# Mutations in a nanobody designed against an ArsR family regulator

The target is a bacterial transcriptional regulator of the ArsR family.

Target sequence: MARAATTTDVFNAIAEPGRRQILDLLVNGELSVNELVEQLGLAQPQVSKRLHVLREVGLVLVRDDGRQRYYRLNGRALKPIHDWIRRYEQMWNERFDALDELLEELNHEED

Starting nanobody, numbered sequentially along the chain: QVQLQESGGGLVQAGGSLRLSCTTSGFTLSKYILSWFRQAPGEEREFVGAILGLFGSTDYADSVKGRFTISRDNAKNTFYLQMNSLKTEDTAVYYCAKMKPGKPFRKAENAEYWGQGTQVTVSS

Predicted starting complex, target first:
């Protein structure tokens, strides 16, 4: 139930460049909204709106310490994207193998 | 041991193009924010642009948007600054940097490691 909706929502969530910037900033640890605002040079409402979308699809998790909210990357939520890309990676590798064989054949013809 | 080394600087005519390289060692490129800064004589180091994290999102100073492009090649441990439509105002020593995690990456004081710099001179 939640997995089918999460898969669709996750792809849509990463289509927007500002949301990808936030995810990239969270790779090395959690950040508060204020820290994200400082790093991105964006207005706080723009950062908060993007965090809302990322939280709704489960790509970020929030921790509240009573003073500020801290966001961190939820790596497990990236699995649908990883699985989708992995399928294409396999197809790409097969294509490179075929190209290598063609190039080898062309080199032998010159001998 | 983290190391960064710039190359590709030189003299170029206004309107021309130049590609800088930053060859790195001692860390995984895709885990960190990698920035380019520049310093003209008598000026402080100025943010040029950065490439972020796993997705490789980029961010640029307003003065270079649309003209400069940052990319990286994780297999070669190298990231690049492609500079097009160069102006005399772009004349500077260009530095690559590995940025401290969790700190504003547009600020030179938050660089953890620096390269030695490469001179770019744009003549009119």
């Amino acid at each position: 139930m939640a997995r089918a909706a999460t898969t669709t929502d996750v792809f849509n969530a990463i289509a927007e460049p500002g949301r990808r910037q936030i995810l990239d900033l969270l790779v090395n640890g959690e950040l508060s909204v204020n820290e994200l605002v400082e790093q991105l040079g964006l207005a706080q409402p723009q950062v908060s709106k993007r965090l809302h979308v990322l939280r709704e699809v489960g790509l970020v998790l929030v921790r509240d310490d009573g003073r500020q909210r801290y966001y961190r990357l939820n790596g497990r939520a990236l699995k649908p994207i990883h699985d989708w890309i992995r399928r294409y990676e396999q197809m790409w590798n097969e294509r490179f193998d075929a190209l290598d064989e063609l190039l080898e054949e062309l080199n032998h013809e010159e001998d | 041991q983290v190391q960064l080394q710039e190359s590709g600087g030189g003299l170029v005519q206004a309107g021309g193009s130049l590609r800088l390289s930053c060859t790195t060692s001692g860390f995984t490129l895709s885990k960190y924010i990698l920035s380019w800064f520049r310093q003209a004589p008598g000026e402080e180091r100025e943010f040029v642009g950065a490439i972020l994290g796993l997705f490789g999102s980029t961010d640029y100073a307003d003065s270079v948007k649309g003209r400069f492009t940052i990319s990286r090649d994780n297999a070669k441990n190298t990231f690049y600054l492609q500079m097009n439509s160069l102006k005399t105002e772009d004349t500077a020593v260009y530095y690559c940097a590995k940025m401290k995690p969790g700190k504003p990456f547009r600020k030179a004081e938050n660089a953890e490691y620096w390269g030695q710099g490469t001179q770019v001179t744009v003549s009119s």

All structures and binding effects here are model predictions, and experiments might show something different.

1. L52→N, in CDR2, weakens predicted binding, so the starting sequence remains the working design. L52 rests against target D24 and L25, whereas the asparagine variant cannot be placed with confidence. A polar amide is probably a poor substitute for leucine beside the hydrophobic L25.

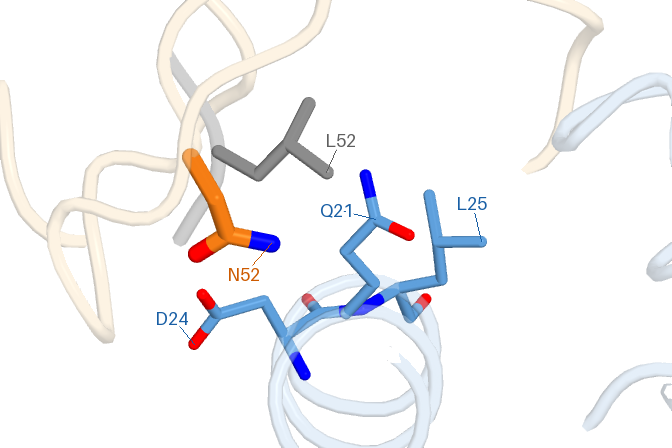
L52→N laid onto the earlier design's pose, with the old side chain gray, the new one orange and target Q21, D24 and L25 blue. In every panel, a dashed line is a polar contact in that particular model; the text counts only contacts that most of the models share.

2. S57→K, in CDR2, gives a predicted loss and is dropped. S57 lies against target Q21 and hydrogen-bonds to D24 through both backbone and side chain. The lysine variant has no reliable pose, but its long side chain may be unable to replace the short hydroxyl, despite a charge complementary to D24.

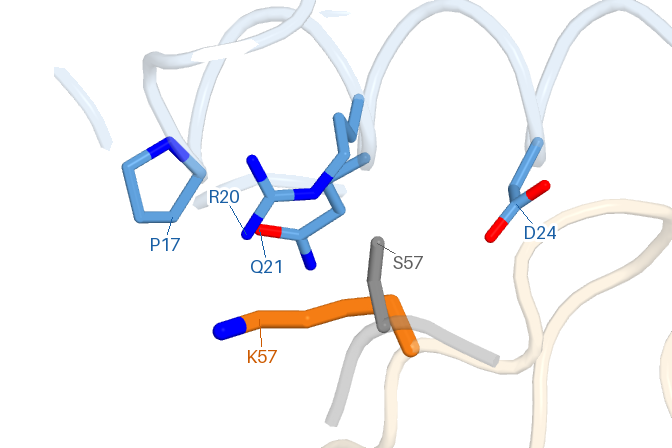
S57→K with target P17, R20, Q21 and D24.

3. D59→T, in CDR2, leaves predicted binding about the same and is not kept. D59 makes no consistent target contact, and the variant's placement is uncertain. Removing the negative charge seems to offer little by itself.

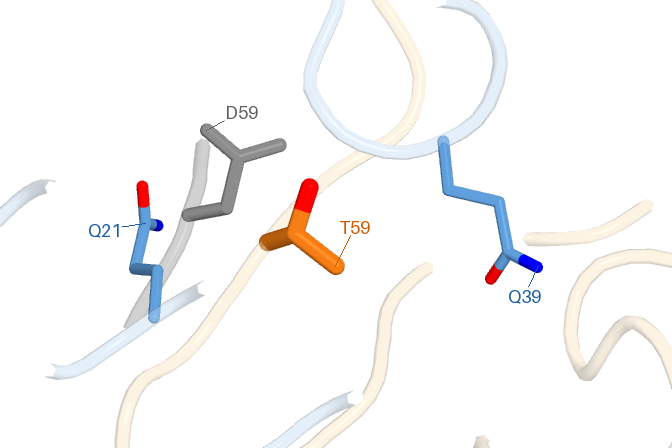
D59→T with target Q21 and Q39.

4. With P104→Y, in CDR3, predicted binding is essentially unchanged, and proline stays. P104 only grazes target E38 and Q39. The variant's pose is too uncertain to show whether the larger ring finds a partner.

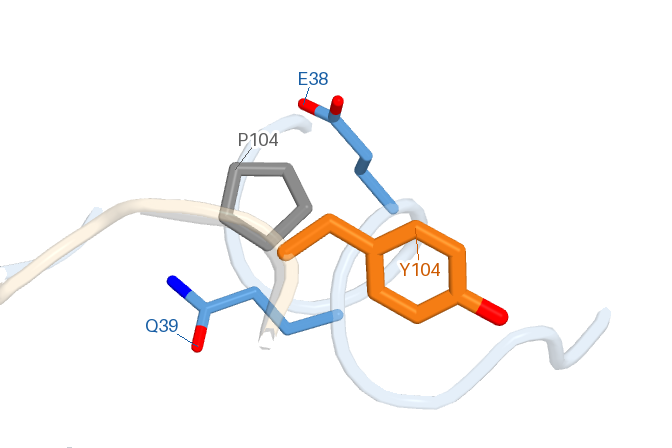
P104→Y with target E38 and Q39.

5. D59→F makes predicted binding stronger and enters the working design. Where aspartate has no lasting contact, phenylalanine lightly touches target Q21 and L40. Since threonine also removes the charge without benefit, the gain plausibly comes from the ring's reach and nonpolar surface, although such light contacts explain it only partly.

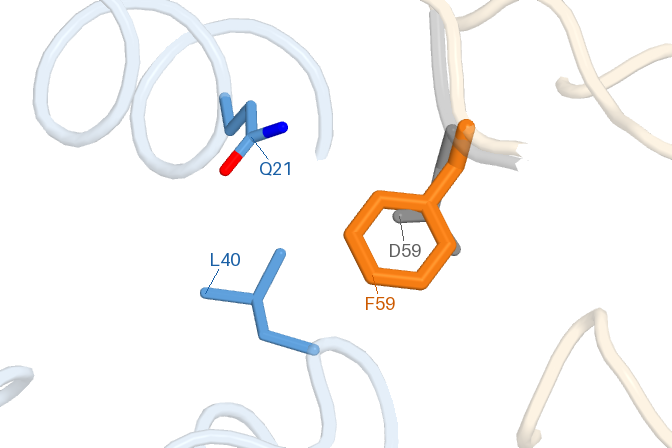
D59→F with target Q21 and L40.

6. S57→N results in weaker predicted binding, and serine is retained. Asparagine keeps the packing against target Q21 and the backbone and side-chain hydrogen bonds to D24, so the contacts do not explain the loss. The larger amide may fit less comfortably than a hydroxyl.

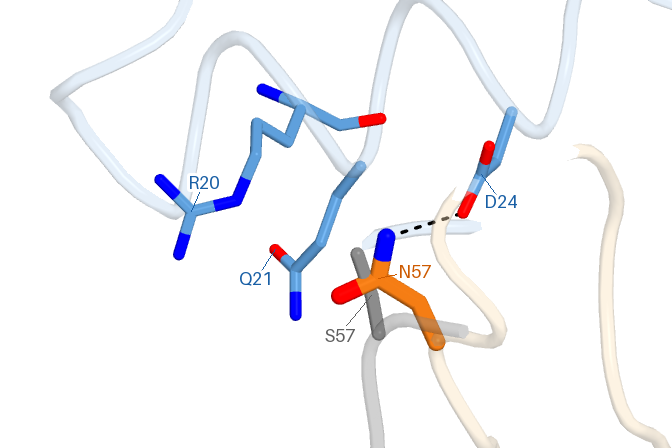
S57→N with target R20, Q21 and D24.

7. S30→Y, in CDR1, has no appreciable effect on predicted binding and is set aside. Neither residue engages the target steadily, which suggests that this position lies outside the interface.

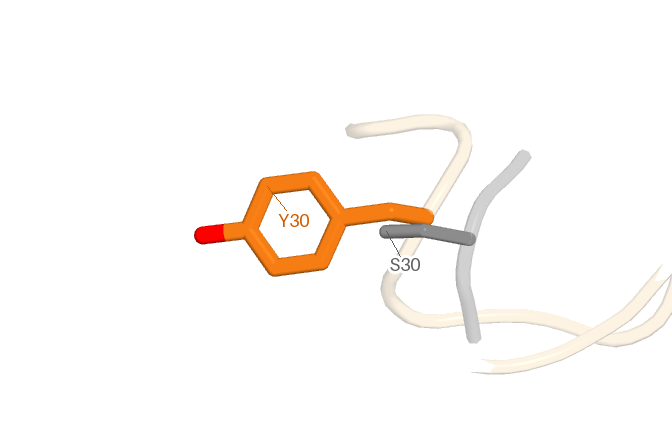
S30→Y, with no target residue close enough to be drawn.

8. S57→T leaves predicted binding about level, so the working design keeps serine. Threonine preserves the contact with target Q21 and the hydrogen bonds to D24, and adds packing against D24. Taken with lysine and asparagine, this suggests a preference for a small hydroxyl side chain, with room for an extra methyl group.

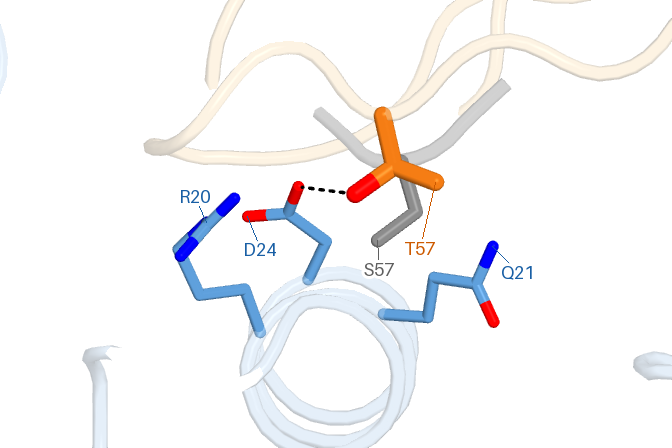
S57→T with target R20, Q21 and D24.

9. G102→S, in CDR3, brings neither a clear predicted gain nor a loss and is not carried forward. Glycine brushes target L31, while serine hydrogen-bonds to the backbone of target N28 and G29. These bonds may only repay the cost of taking polar groups out of water.

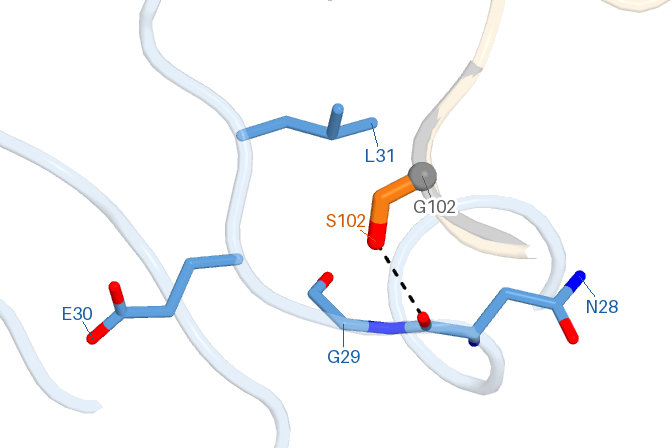
G102→S, with the old binder laid onto the new pose, beside target N28, G29, E30 and L31.

10. G53→T, in CDR2, produces a large predicted gain and joins F59 in the working design. Glycine scarcely reaches target D24. Threonine hydrogen-bonds to both the backbone and side chain of D24 and packs against D24 and V27. Elsewhere, the backbone of binder G102 gains a hydrogen bond to target Q39. Threonine appears to fill an unused space with suitable chemistry, offering a hydroxyl to the aspartate and a methyl group to the valine.

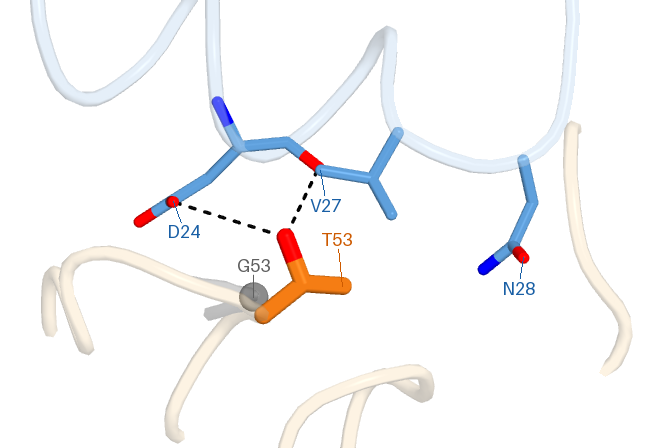
G53→T with target D24, V27 and N28.

11. T53→I makes predicted binding much weaker and is discarded. Isoleucine still meets target V27 but loses threonine's contacts with D24. Binder G102 also loses its bond to target Q39, and binder P104 its packing against target E38. Both side chains are β-branched, so the missing hydroxyl is a likely cause, perhaps together with the added bulk.

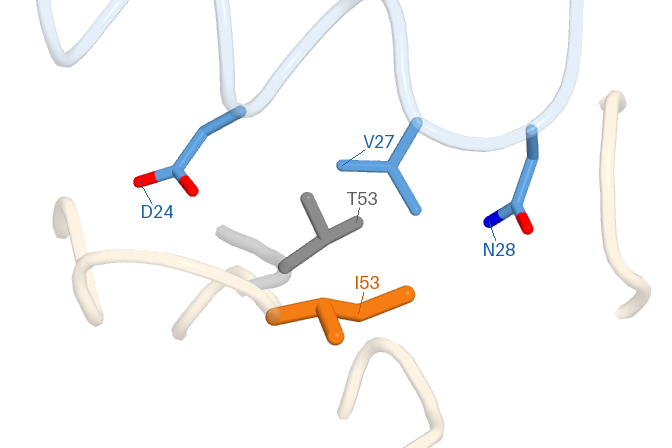
T53→I with target D24, V27 and N28.

12. F105→Y, in CDR3, causes a large predicted loss, and phenylalanine stays. Both rings sit against target L25 and Q39, and tyrosine adds a hydrogen bond to the Q39 backbone. However, binder G102 no longer bonds to Q39, and binder P104 no longer packs against target E38. Accommodating the hydroxyl may shift the loop at a cost greater than the new bond returns.

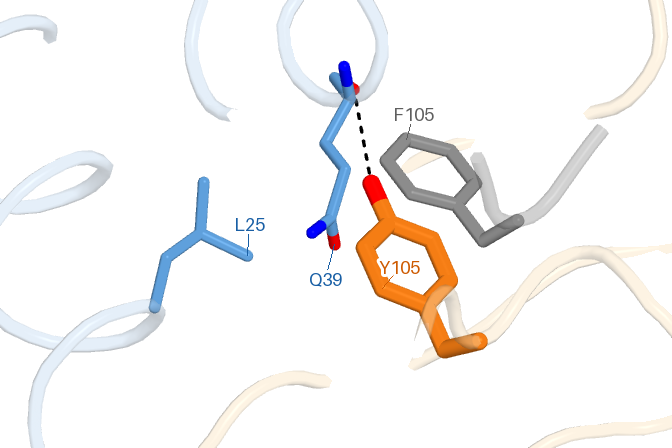
F105→Y with target L25 and Q39.

13. With R106→N, in CDR3, predicted binding is weaker, and arginine is kept. R106 hydrogen-bonds to the backbone of target Q39, whereas asparagine holds no stable contact. The shorter side chain probably cannot span the distance.

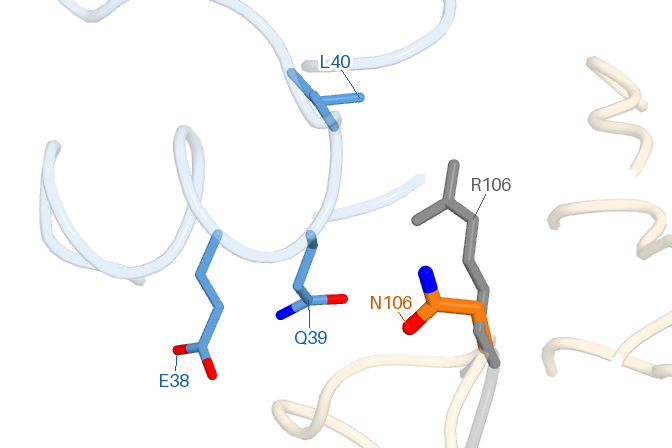
R106→N with target E38, Q39 and L40.

14. G56→V, in CDR2, leads to a predicted loss and is not adopted. The backbone hydrogen bond from this position to target D24 survives, but binder T53 loses its bond to the D24 side chain. Glycine permits backbone angles that valine disfavors, so the mutation may distort the loop around D24.

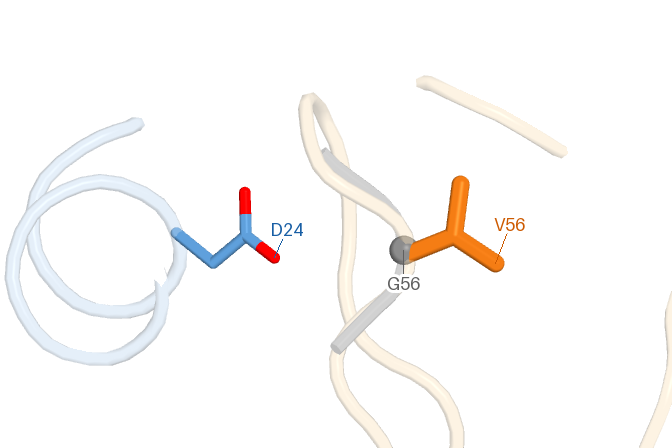
G56→V with target D24.

15. T53→K sharply weakens predicted binding, and threonine remains. The variant has no dependable pose to compare with threonine's hydrogen bonds to target D24 and packing against V27. Lysine is probably too long for this space, and, as at position 57, a positive charge does not appear to replace a well-placed hydroxyl.

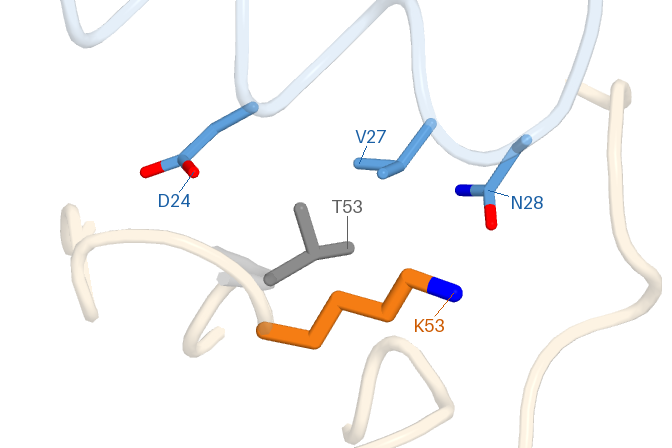
T53→K with target D24, V27 and N28.

16. F55→W, in CDR2, brings a large predicted loss, leaving the working design unchanged. F55 nestles against target I14, R20, L23 and D24. Tryptophan keeps the R20 and D24 contacts, including the backbone hydrogen bond, but loses the hydrophobic I14 and L23. The backbone bond from binder S57 to D24 also disappears. In CDR3, P104, F105 and R106 gain contacts with target Q39, while G102 loses its bond to Q39 and P104 its packing against E38. The larger ring seems to fit poorly and displace the binder across the site.

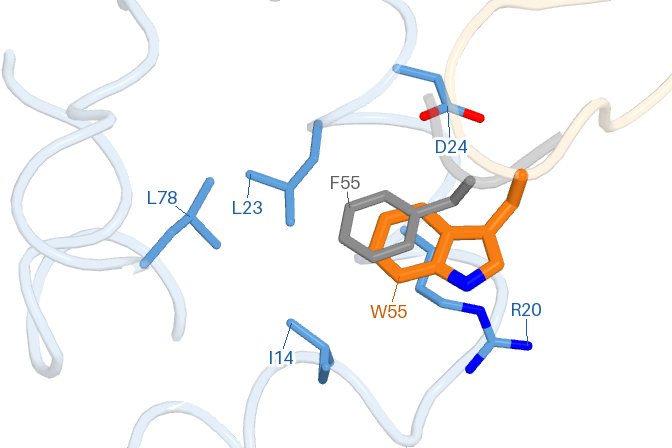
F55→W with target I14, R20, L23, D24 and L78.

The best design overall carries G53→T/D59→F. Its predicted binding is much stronger than that of the starting nanobody, and its interface is modelled with moderate confidence.

Final sequence: QVQLQESGGGLVQAGGSLRLSCTTSGFTLSKYILSWFRQAPGEEREFVGAILTLFGSTFYADSVKGRFTISRDNAKNTFYLQMNSLKTEDTAVYYCAKMKPGKPFRKAENAEYWGQGTQVTVSS

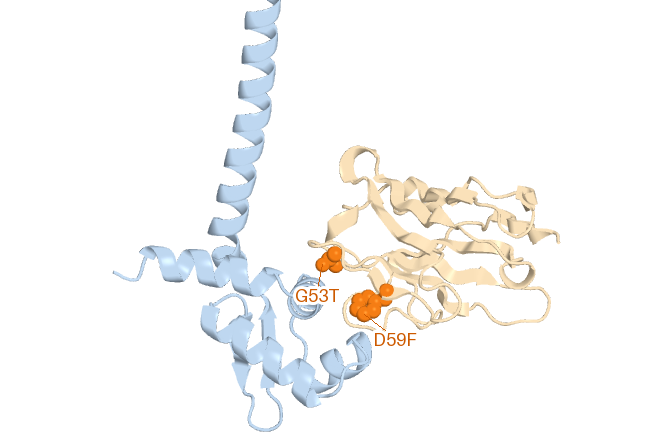
The whole final complex, with the target pale blue, the binder pale orange and the side chains from G53→T/D59→F as orange spheres.

The predictions favor a binder whose CDR2 surrounds target D24 with hydrogen bonds, from the backbone of L54 through S57 and the side chains of T53 and S57. Position 53 does best with threonine, which also reaches target V27. Position 57 accepts serine or threonine, and glycine is preferred to valine at 56. Hydrophobic binder residues flank this polar center: L52 against target L25, F55 against target I14, R20 and L23, and F59, which rests on target Q21 in the final model.

CDR3 supplies another patch, centered on target Q39. The predictions favor phenylalanine at 105, against target L25 and Q39, and the long arginine at 106, which reaches the Q39 backbone. Binder G102 and P104 add contacts with target Q39 and E38, while binder P101 and K31, in CDR1, meet target N28.

The changes to avoid are lysine at 53 or 57, isoleucine at 53, valine at 56, asparagine at 52, 57 or 106, and enlargement of the rings at 55 and 105. An added hydrogen bond does not by itself improve predicted binding, and the modelled interface appears to favor side chains that fit the available space while leaving neighboring contacts intact.